# Design review: a nanobody against a DUF7734 protein

The target is a DUF7734 domain-containing protein from Cyanobacteriota: MSSEPPADLLRQLEELSRQRPDRVLRLCGRIDAEPLELLIFRGFSCSTTHPTAFDPDQSVLPAGASLESAALLRGPLNPADEESLTGPLAPAAFLEPGAWQ

The starting binder is a 117-residue nanobody: QVQLVESGGGLVQAGDSLRLSCAASGRYSTILILGWFRQAPGKERERVASILVTNGKTDYADSVKGRFTISRDNAKRTLYLQMNTLKPEDTAVYYCAAKDIFFRSYWGQGTQVTVSS

The two are predicted to dock like this:
Amino acid sequence: MSSEPPADLLRQLEELSRQRPDRVLRLCGRIDAEPLELLIFRGFSCSTTHPTAFDPDQSVLPAGASLESAALLRGPLNPADEESLTGPLAPAAFLEPGAWQ
Amino acid sequence: QVQLVESGGGLVQAGDSLRLSCAASGRYSTILILGWFRQAPGKERERVASILVTNGKTDYADSVKGRFTISRDNAKRTLYLQMNTLKPEDTAVYYCAAKDIFFRSYWGQGTQVTVSS
């Protein structure tokens, strides 16, 4: 059983995110030894830790990234009151639409 | 809402330097990332450089590494692009762009840079 490539996983998660515009998915992982964070919201992803491949109109996974965990939060994010709803779980757990409740 | 206004474009000769500025106004405290993009006639828009607001990390397109430097003056709410050793292939409309914590995208109207040989 082969592991799913991170870019393919990310695209699937982005599509599910589009179906739940009131949810943010926070992904945590690494690039080499450096911690990586991505946020997925309304069909797009953006890194809060790495500027590589930035495009304001498209989602881009930083090169060399591995994704280790995900947590669902209430969206849009409120910096004064972030509300965690589900997780952390393996990112693939969120490929099930029911996990976005 | 965030408004972005570019300035500093112009006509220069190959080998010259030019500094672009992008003034940000509005709810700029919610910005996650800022960048410069460019589009030459008949070509797709391409990323030139980006900078994360949270930690200052930068990234550059291979075609401009070592020649261009992105920077920010937080007090002035201004993004800069220092362009050194300009080449005719750098000719383009340059756009300032941003994405905020709500994943809204903002674009400036662009400033023309023309590099003659």

The site combines target strand residues between E37 and S47, including the hydrophobic L39, F41, F44 and C46, with the loop from T48 to Q58. Target E34, P76, L77 and P79 contribute from other loops. Numbering is sequential along each chain and follows no antibody scheme.

Every structure and binding effect here is a computed estimate, and none has been measured. Each trial applies swaps to the running best, initially the starting nanobody. Residues belong to the binder unless introduced as the target's.

## Trial 1: K57L/S105D

K57 in CDR2 forms a salt bridge with target E34 and touches target P51, while S105 in CDR3 hydrogen-bonds to the backbone of target P56. Incorporating K57L/S105D is predicted to reduce affinity sharply, and no reliable pose emerges. Leucine cannot keep the salt bridge, and aspartate may be repelled by target D57.

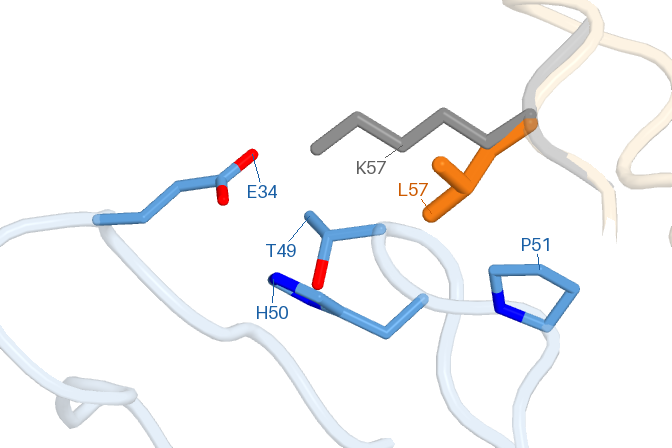
K57L is laid onto the earlier pose near target E34 and T49 to P51, with the old side chain gray, the new one orange and target residues blue. Only one of the repeated predictions is pictured each time, with dashes for its possible hydrogen bonds; the text goes by what most predictions agree on, which may be fewer bonds.

## Trial 2: L32I/A98V

L32 in CDR1 rests against target T48, and A98 in CDR3 grazes target F54 and P56. Under L32I/A98V, predicted binding is far worse. The binder's placement becomes uncertain, so contacts cannot explain why such modest swaps cost so much.

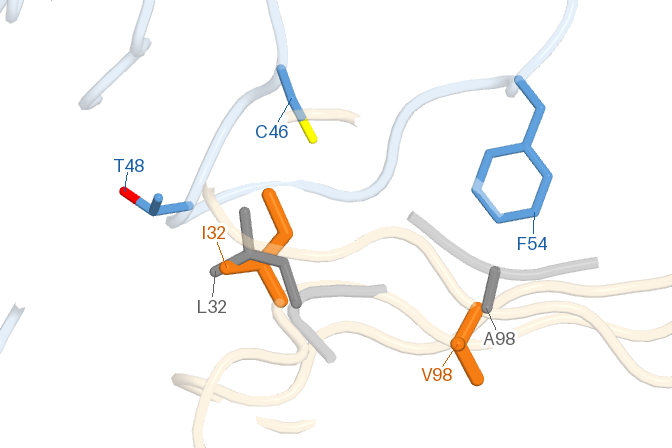
L32I/A98V is shown with target C46, T48 and F54.

## Trial 3: I33S/L52A

I33 in CDR1 contacts target P51 and F54, and L52 in CDR2 lies along target T48 to P51. The I33S/L52A variant is expected to associate far less readily than the running best. It has no dependable pose. Both swaps remove nonpolar surface facing the target loop, though either could dominate the loss.

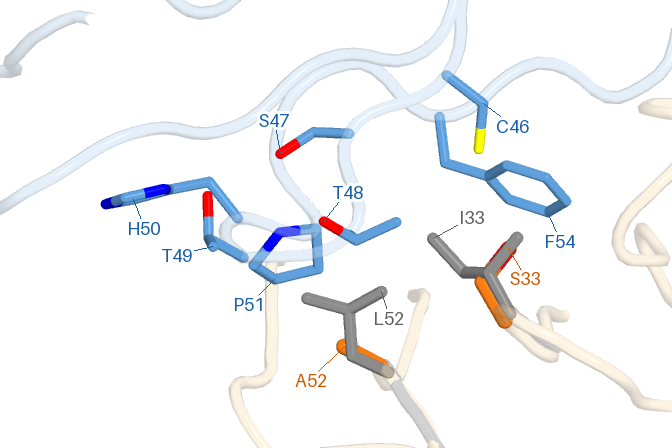
I33S/L52A is laid onto the earlier pose beside target C46 to P51 and F54.

## Trial 4: S50L/T54W

In CDR2, S50 hydrogen-bonds to the backbone of target P51 and touches target F54, while T54 just reaches target T48. Incorporating S50L/T54W is predicted to weaken binding greatly. No convincing complex forms, perhaps because one or both larger side chains crowd the loop.

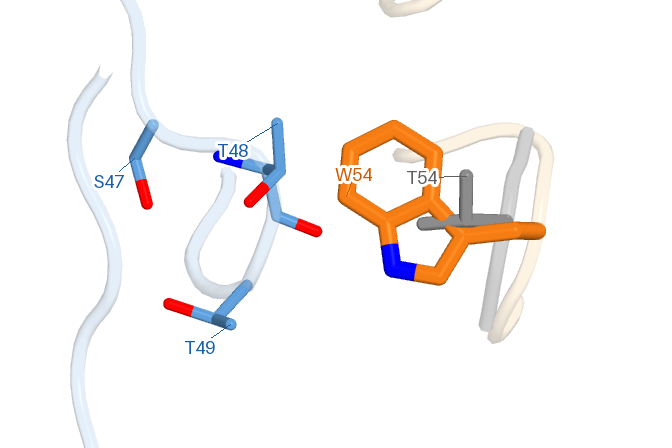
T54W is laid onto the earlier pose beside target S47, T48 and T49.

## Trial 5: S50A/L52Y/K57R

S50, L52 and K57 all meet target P51, with K57 also pairing with target E34. Under S50A/L52Y/K57R, modelled binding is far worse and the pose is unreliable. Arginine keeps the charge, so tyrosine's bulk or arginine's different shape may be responsible, but no swap is tested separately.

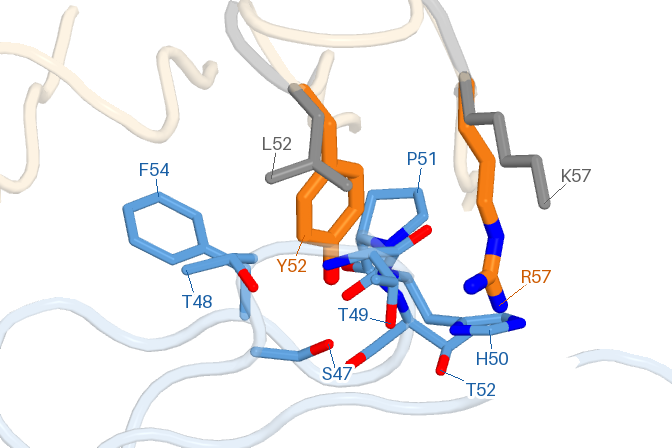
L52Y/K57R is laid onto the earlier pose near target S47 to T52 and F54.

## Trial 6: I33W/K99L

I33 sits against target P51 and F54. K99 in CDR3 contacts target C46 and P56, hydrogen-bonding to the proline's backbone. The I33W/K99L variant is predicted to associate much less readily than the running best, with no settled pose. Tryptophan may not fit, and leucine's side chain cannot donate a hydrogen bond.

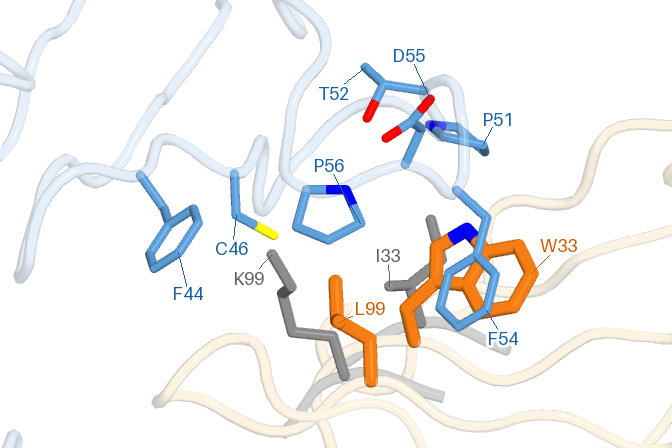
I33W/K99L is shown with target residues including C46, P51, F54 and P56.

## Trial 7: L52A/F102N

L52 covers target T48 to P51, while F102 in CDR3 only brushes target F41, P76 and L77. Incorporating L52A/F102N is predicted to boost affinity, and this becomes the running best.

A52 keeps contact with target T49 and P51. N102 lies against target F41 and P76 and hydrogen-bonds to the backbone of target L77. I33 gains target C46 and K57 gains target H50, although framework W107 loses target D57. The smaller side chains may let the binder seat more closely. Since L52A is acceptable here, I33S looks the likelier cause of the loss in trial 3.

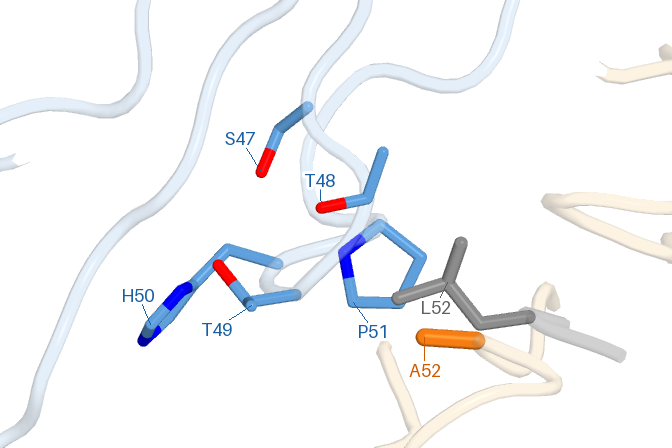
L52A is shown with target S47 to P51.

## Trial 8: V53P/T54K

V53 in CDR2 has no consistent target contact, and T54 skims target T48. Under V53P/T54K, predicted binding is better, and both swaps carry forward.

K54 forms a salt bridge with target E37 and rests on target T48. L32 gains target L39 and C46, I33 loses target C46, and W107 recovers its hydrogen bond to target D57. The new charge pair is a plausible cause, though P53, still without a steady contact, may help by stiffening CDR2.

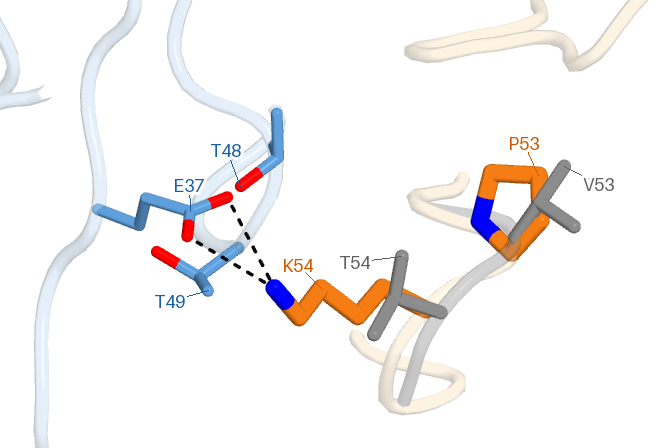
V53P/T54K is shown with target E37, T48 and T49.

## Trial 9: L32F/S105K

L32 now contacts target L39 and C46, and S105 hydrogen-bonds to target D57 and the backbone of target P56. The L32F/S105K variant is expected to associate less readily than the running best.

F32 touches target C46 and T48 but misses target L39. K105 still meets target P56 without serine's hydrogen bonds, and W107 loses its bond to target D57. A positive charge near that aspartate apparently does not replace well-placed short polar contacts.

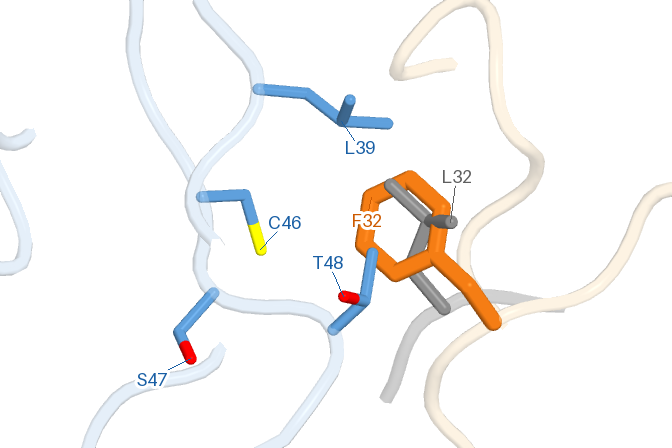
L32F is shown with target L39, C46, S47 and T48.

## Trial 10: K54N/N102W

K54 pairs with target E37, while N102 now only grazes target F41, P76 and L77. Incorporating K54N/N102W is predicted to reduce affinity steeply, leaving no trustworthy pose. Asparagine removes the charge needed for the salt bridge, and tryptophan returns bulk to position 102. Either could matter.

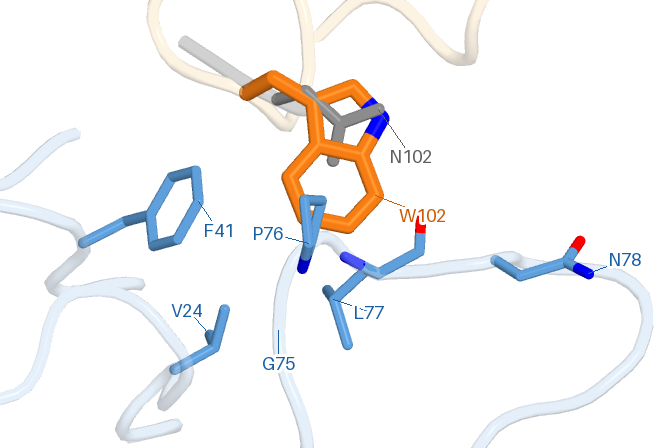
N102W is laid onto the earlier pose near target V24, F41 and G75 to N78.

## Trial 11: A52G/F103Y

A52 touches target T49, and F103 in CDR3 occupies the patch formed by target L39, F41, F44, S45 and C46. Under A52G/F103Y, computed binding is far worse and the placement is uncertain. Glycine may loosen CDR2, while tyrosine's hydroxyl may suit this largely nonpolar patch poorly.

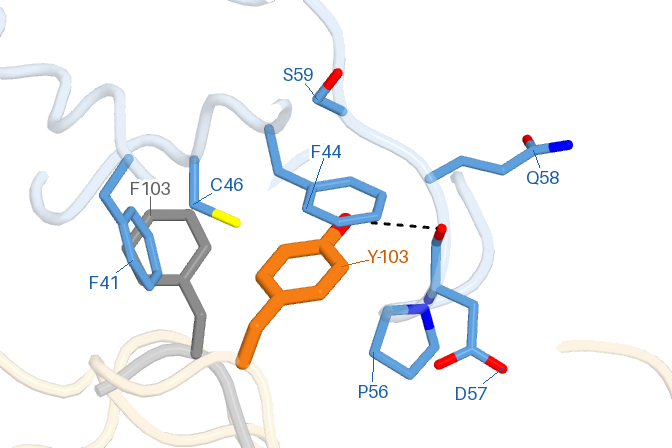
F103Y is shown with target F41, F44, C46 and P56 to S59.

## Trial 12: T30S/K54N

T30 in CDR1 contacts target P79, and K54 engages target E37 and T48. The T30S/K54N variant is predicted to associate far less readily than the running best and finds no reliable pose. A second large loss involving K54N points toward the salt bridge, although threonine's missing methyl group may contribute.

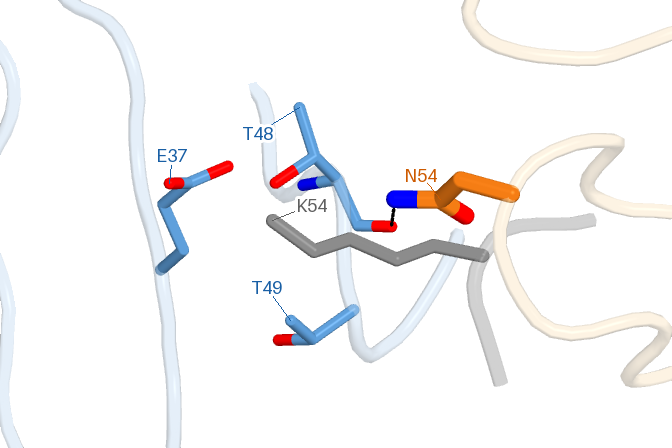
K54N is shown with target E37, T48 and T49.

## Trial 13: K99L/I101R/S105G

In CDR3, K99 contacts target C46, F54 and P56, I101 contacts target L77 and P79, and S105 bonds to target P56 and D57. Incorporating K99L/I101R/S105G is expected to cut affinity severely.

L99 meets target F44, C46 and F54 but loses the backbone bond to target P56. R101 keeps isoleucine's partners and adds a backbone bond to target L77. G105 makes no steady contact, and framework R45 loses its salt bridge with target D57. Weaker anchoring at this end of the target loop probably outweighs the gains.

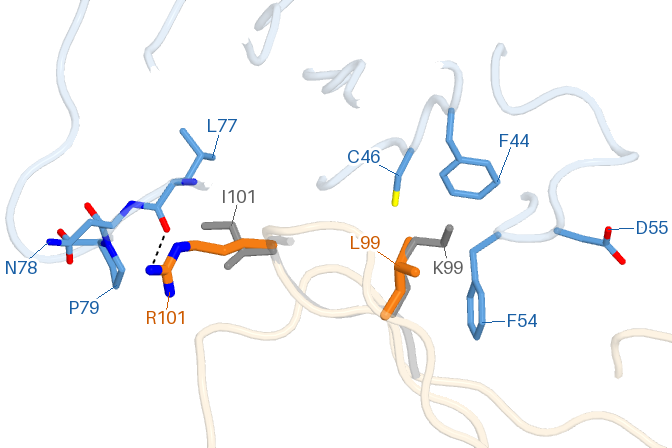
K99L/I101R is shown with target F44, C46, F54, D55 and L77 to P79.

## Trial 14: T30Y/D59E

T30 touches target P79, and D59 in CDR2 lies against target P51 and T52. Under T30Y/D59E, predicted binding is worse. Y30 gains no new partner, while E59 keeps target P51 but loses target T52. With charge unchanged, the longer acid may fit less well, though tyrosine could share the cost.

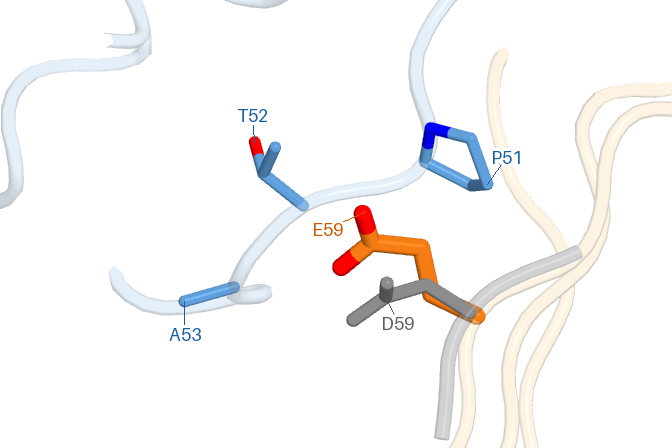
D59E is shown with target P51, T52 and A53.

## Trial 15: S50A/N55T/F103M

In CDR2, S50 and N55 hydrogen-bond to the backbones of target P51 and T49, respectively. F103 covers target L39, F41 and F44 to C46. The S50A/N55T/F103M variant is predicted to associate more readily than the running best and replaces it.

A50 gives up the hydrogen bond but stays against target F54, while T55 and M103 retain their predecessors' contacts. I101 gains target L39, N102 settles onto target F41, and K57 loses target P51. Flexible methionine may let its neighbors fit the strands better, but no single swap can be credited.

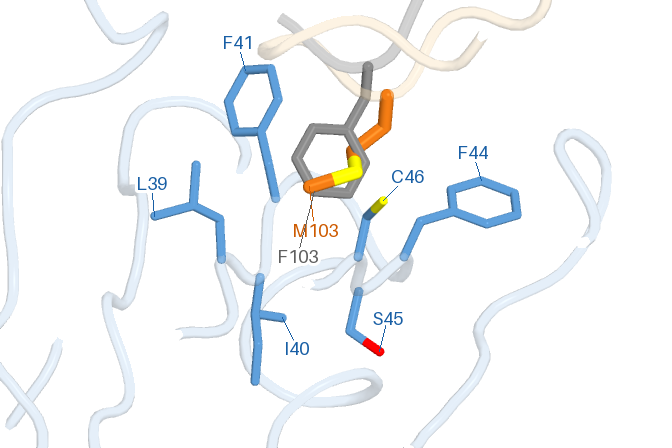
F103M is shown with target L39 to F41 and F44 to C46.

## Trial 16: L32H/I33Y

L32 contacts target L39, C46 and T48, and I33 contacts target P51 and F54. Incorporating L32H/I33Y is predicted to lower affinity greatly.

H32 loses target L39 and gains a backbone bond to target S47. Y33 keeps isoleucine's partners, but framework F37 loses target P56 and A50 loses target F54. Framework R47 leaves target A53 and bonds to the backbones of target P51 and T52. The added hydrogen bonds seem not to repay the disturbed nonpolar packing.

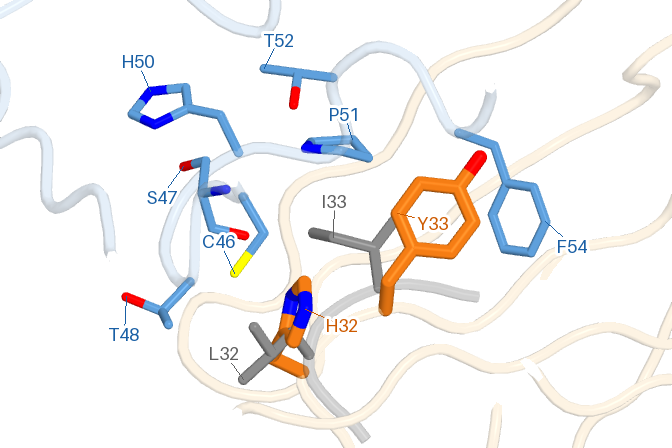
L32H/I33Y is shown with target C46 to T48, H50 to T52 and F54.

## Trial 17: I33E/A52G

I33 rests on target P51 and F54, and A52 on target T49. Under I33E/A52G, modelled binding is far worse, with no dependable pose. Burying a carboxylate against nonpolar rings is probably costly, and glycine again removes the methyl group at position 52.

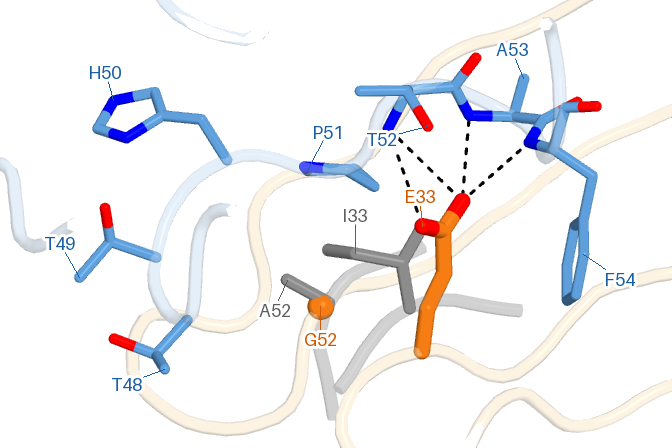
I33E/A52G is shown with target T48 to F54.

## Trial 18: A50I/A52R/K57Y

A50 touches target F54, A52 touches target T49, and K57 pairs with target E34 while resting on target H50. The A50I/A52R/K57Y variant is expected to associate much less readily than the running best. Its pose is unresolved, but crowding at the two alanine positions and loss of the salt bridge are plausible causes.

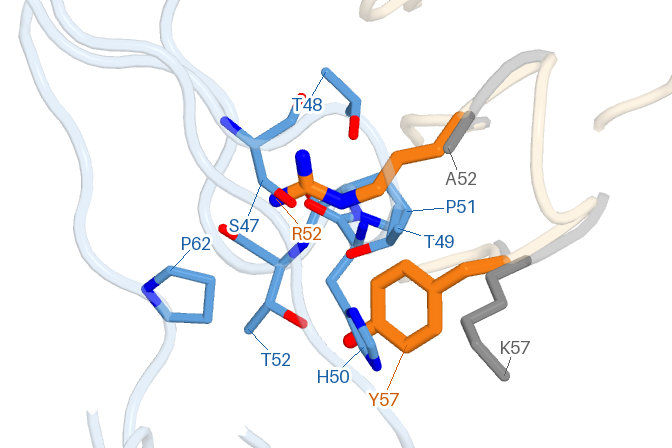
A52R/K57Y is laid onto the earlier pose near target S47 to T52 and P62.

## Trial 19: I101W/M103Y

I101 contacts target L39, L77 and P79, and M103 spans target L39, F41 and F44 to C46. Incorporating I101W/M103Y is predicted to reduce affinity sharply.

W101 shifts to target P76 and L77, while Y103 loses target L39 and F41. They gain backbone bonds to target L77 and S45, respectively, but W107 loses its bond to target D57. Again, new polar contacts appear not to compensate for lost hydrophobic coverage.

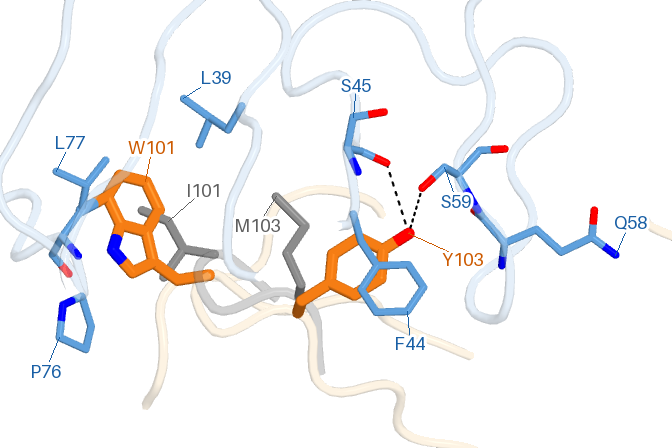
I101W/M103Y is shown with target residues including L39, F44, S45, P76 and L77.

## The overall best design

The design from trial 15 is the overall best, with predicted binding far better than the start and a confidently modelled interface. It carries S50A/L52A/V53P/T54K/N55T/F102N/F103M.

Its sequence is: QVQLVESGGGLVQAGDSLRLSCAASGRYSTILILGWFRQAPGKERERVAAIAPKTGKTDYADSVKGRFTISRDNAKRTLYLQMNTLKPEDTAVYYCAAKDINMRSYWGQGTQVTVSS

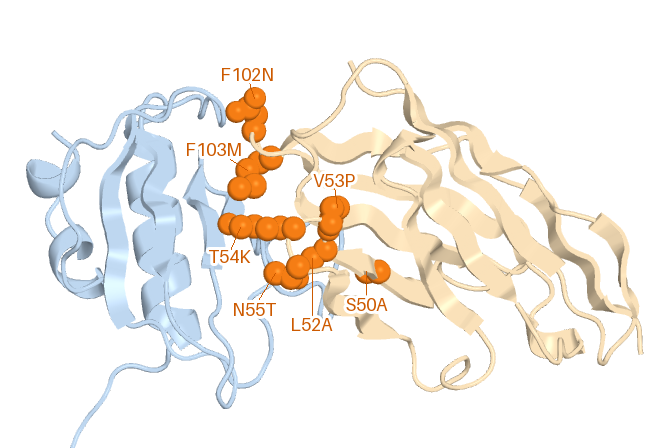
The whole final complex shows the target in pale blue, the binder in pale orange and side chains that differ from the start as orange spheres.

## What this target wants from a binder

The predictions favor moderately sized nonpolar side chains at the center of the interface. L32, I101 and M103 share target L39, M103 extends across target F41, F44 and C46, and I33 meets target P51 and F54. Along the target loop, alanine suits positions 50 and 52, while T55 supplies a backbone hydrogen bond.

Around this center, the predictions favor positive charges facing the target's acids: K54 with target E37, K57 with target E34, and R45 with target D57. K99, S105 and W107 provide hydrogen bonds around target P56 and D57.

Designs are predicted to fare worse when they remove these polar anchors, put bulky residues at 50 or 52, use glycine at 52 or tyrosine at 103, or replace L32 or I33. Extra hydrogen bonds do not appear worth a loss of hydrophobic packing. Because every trial combines swaps, these preferences remain inferences about individual positions.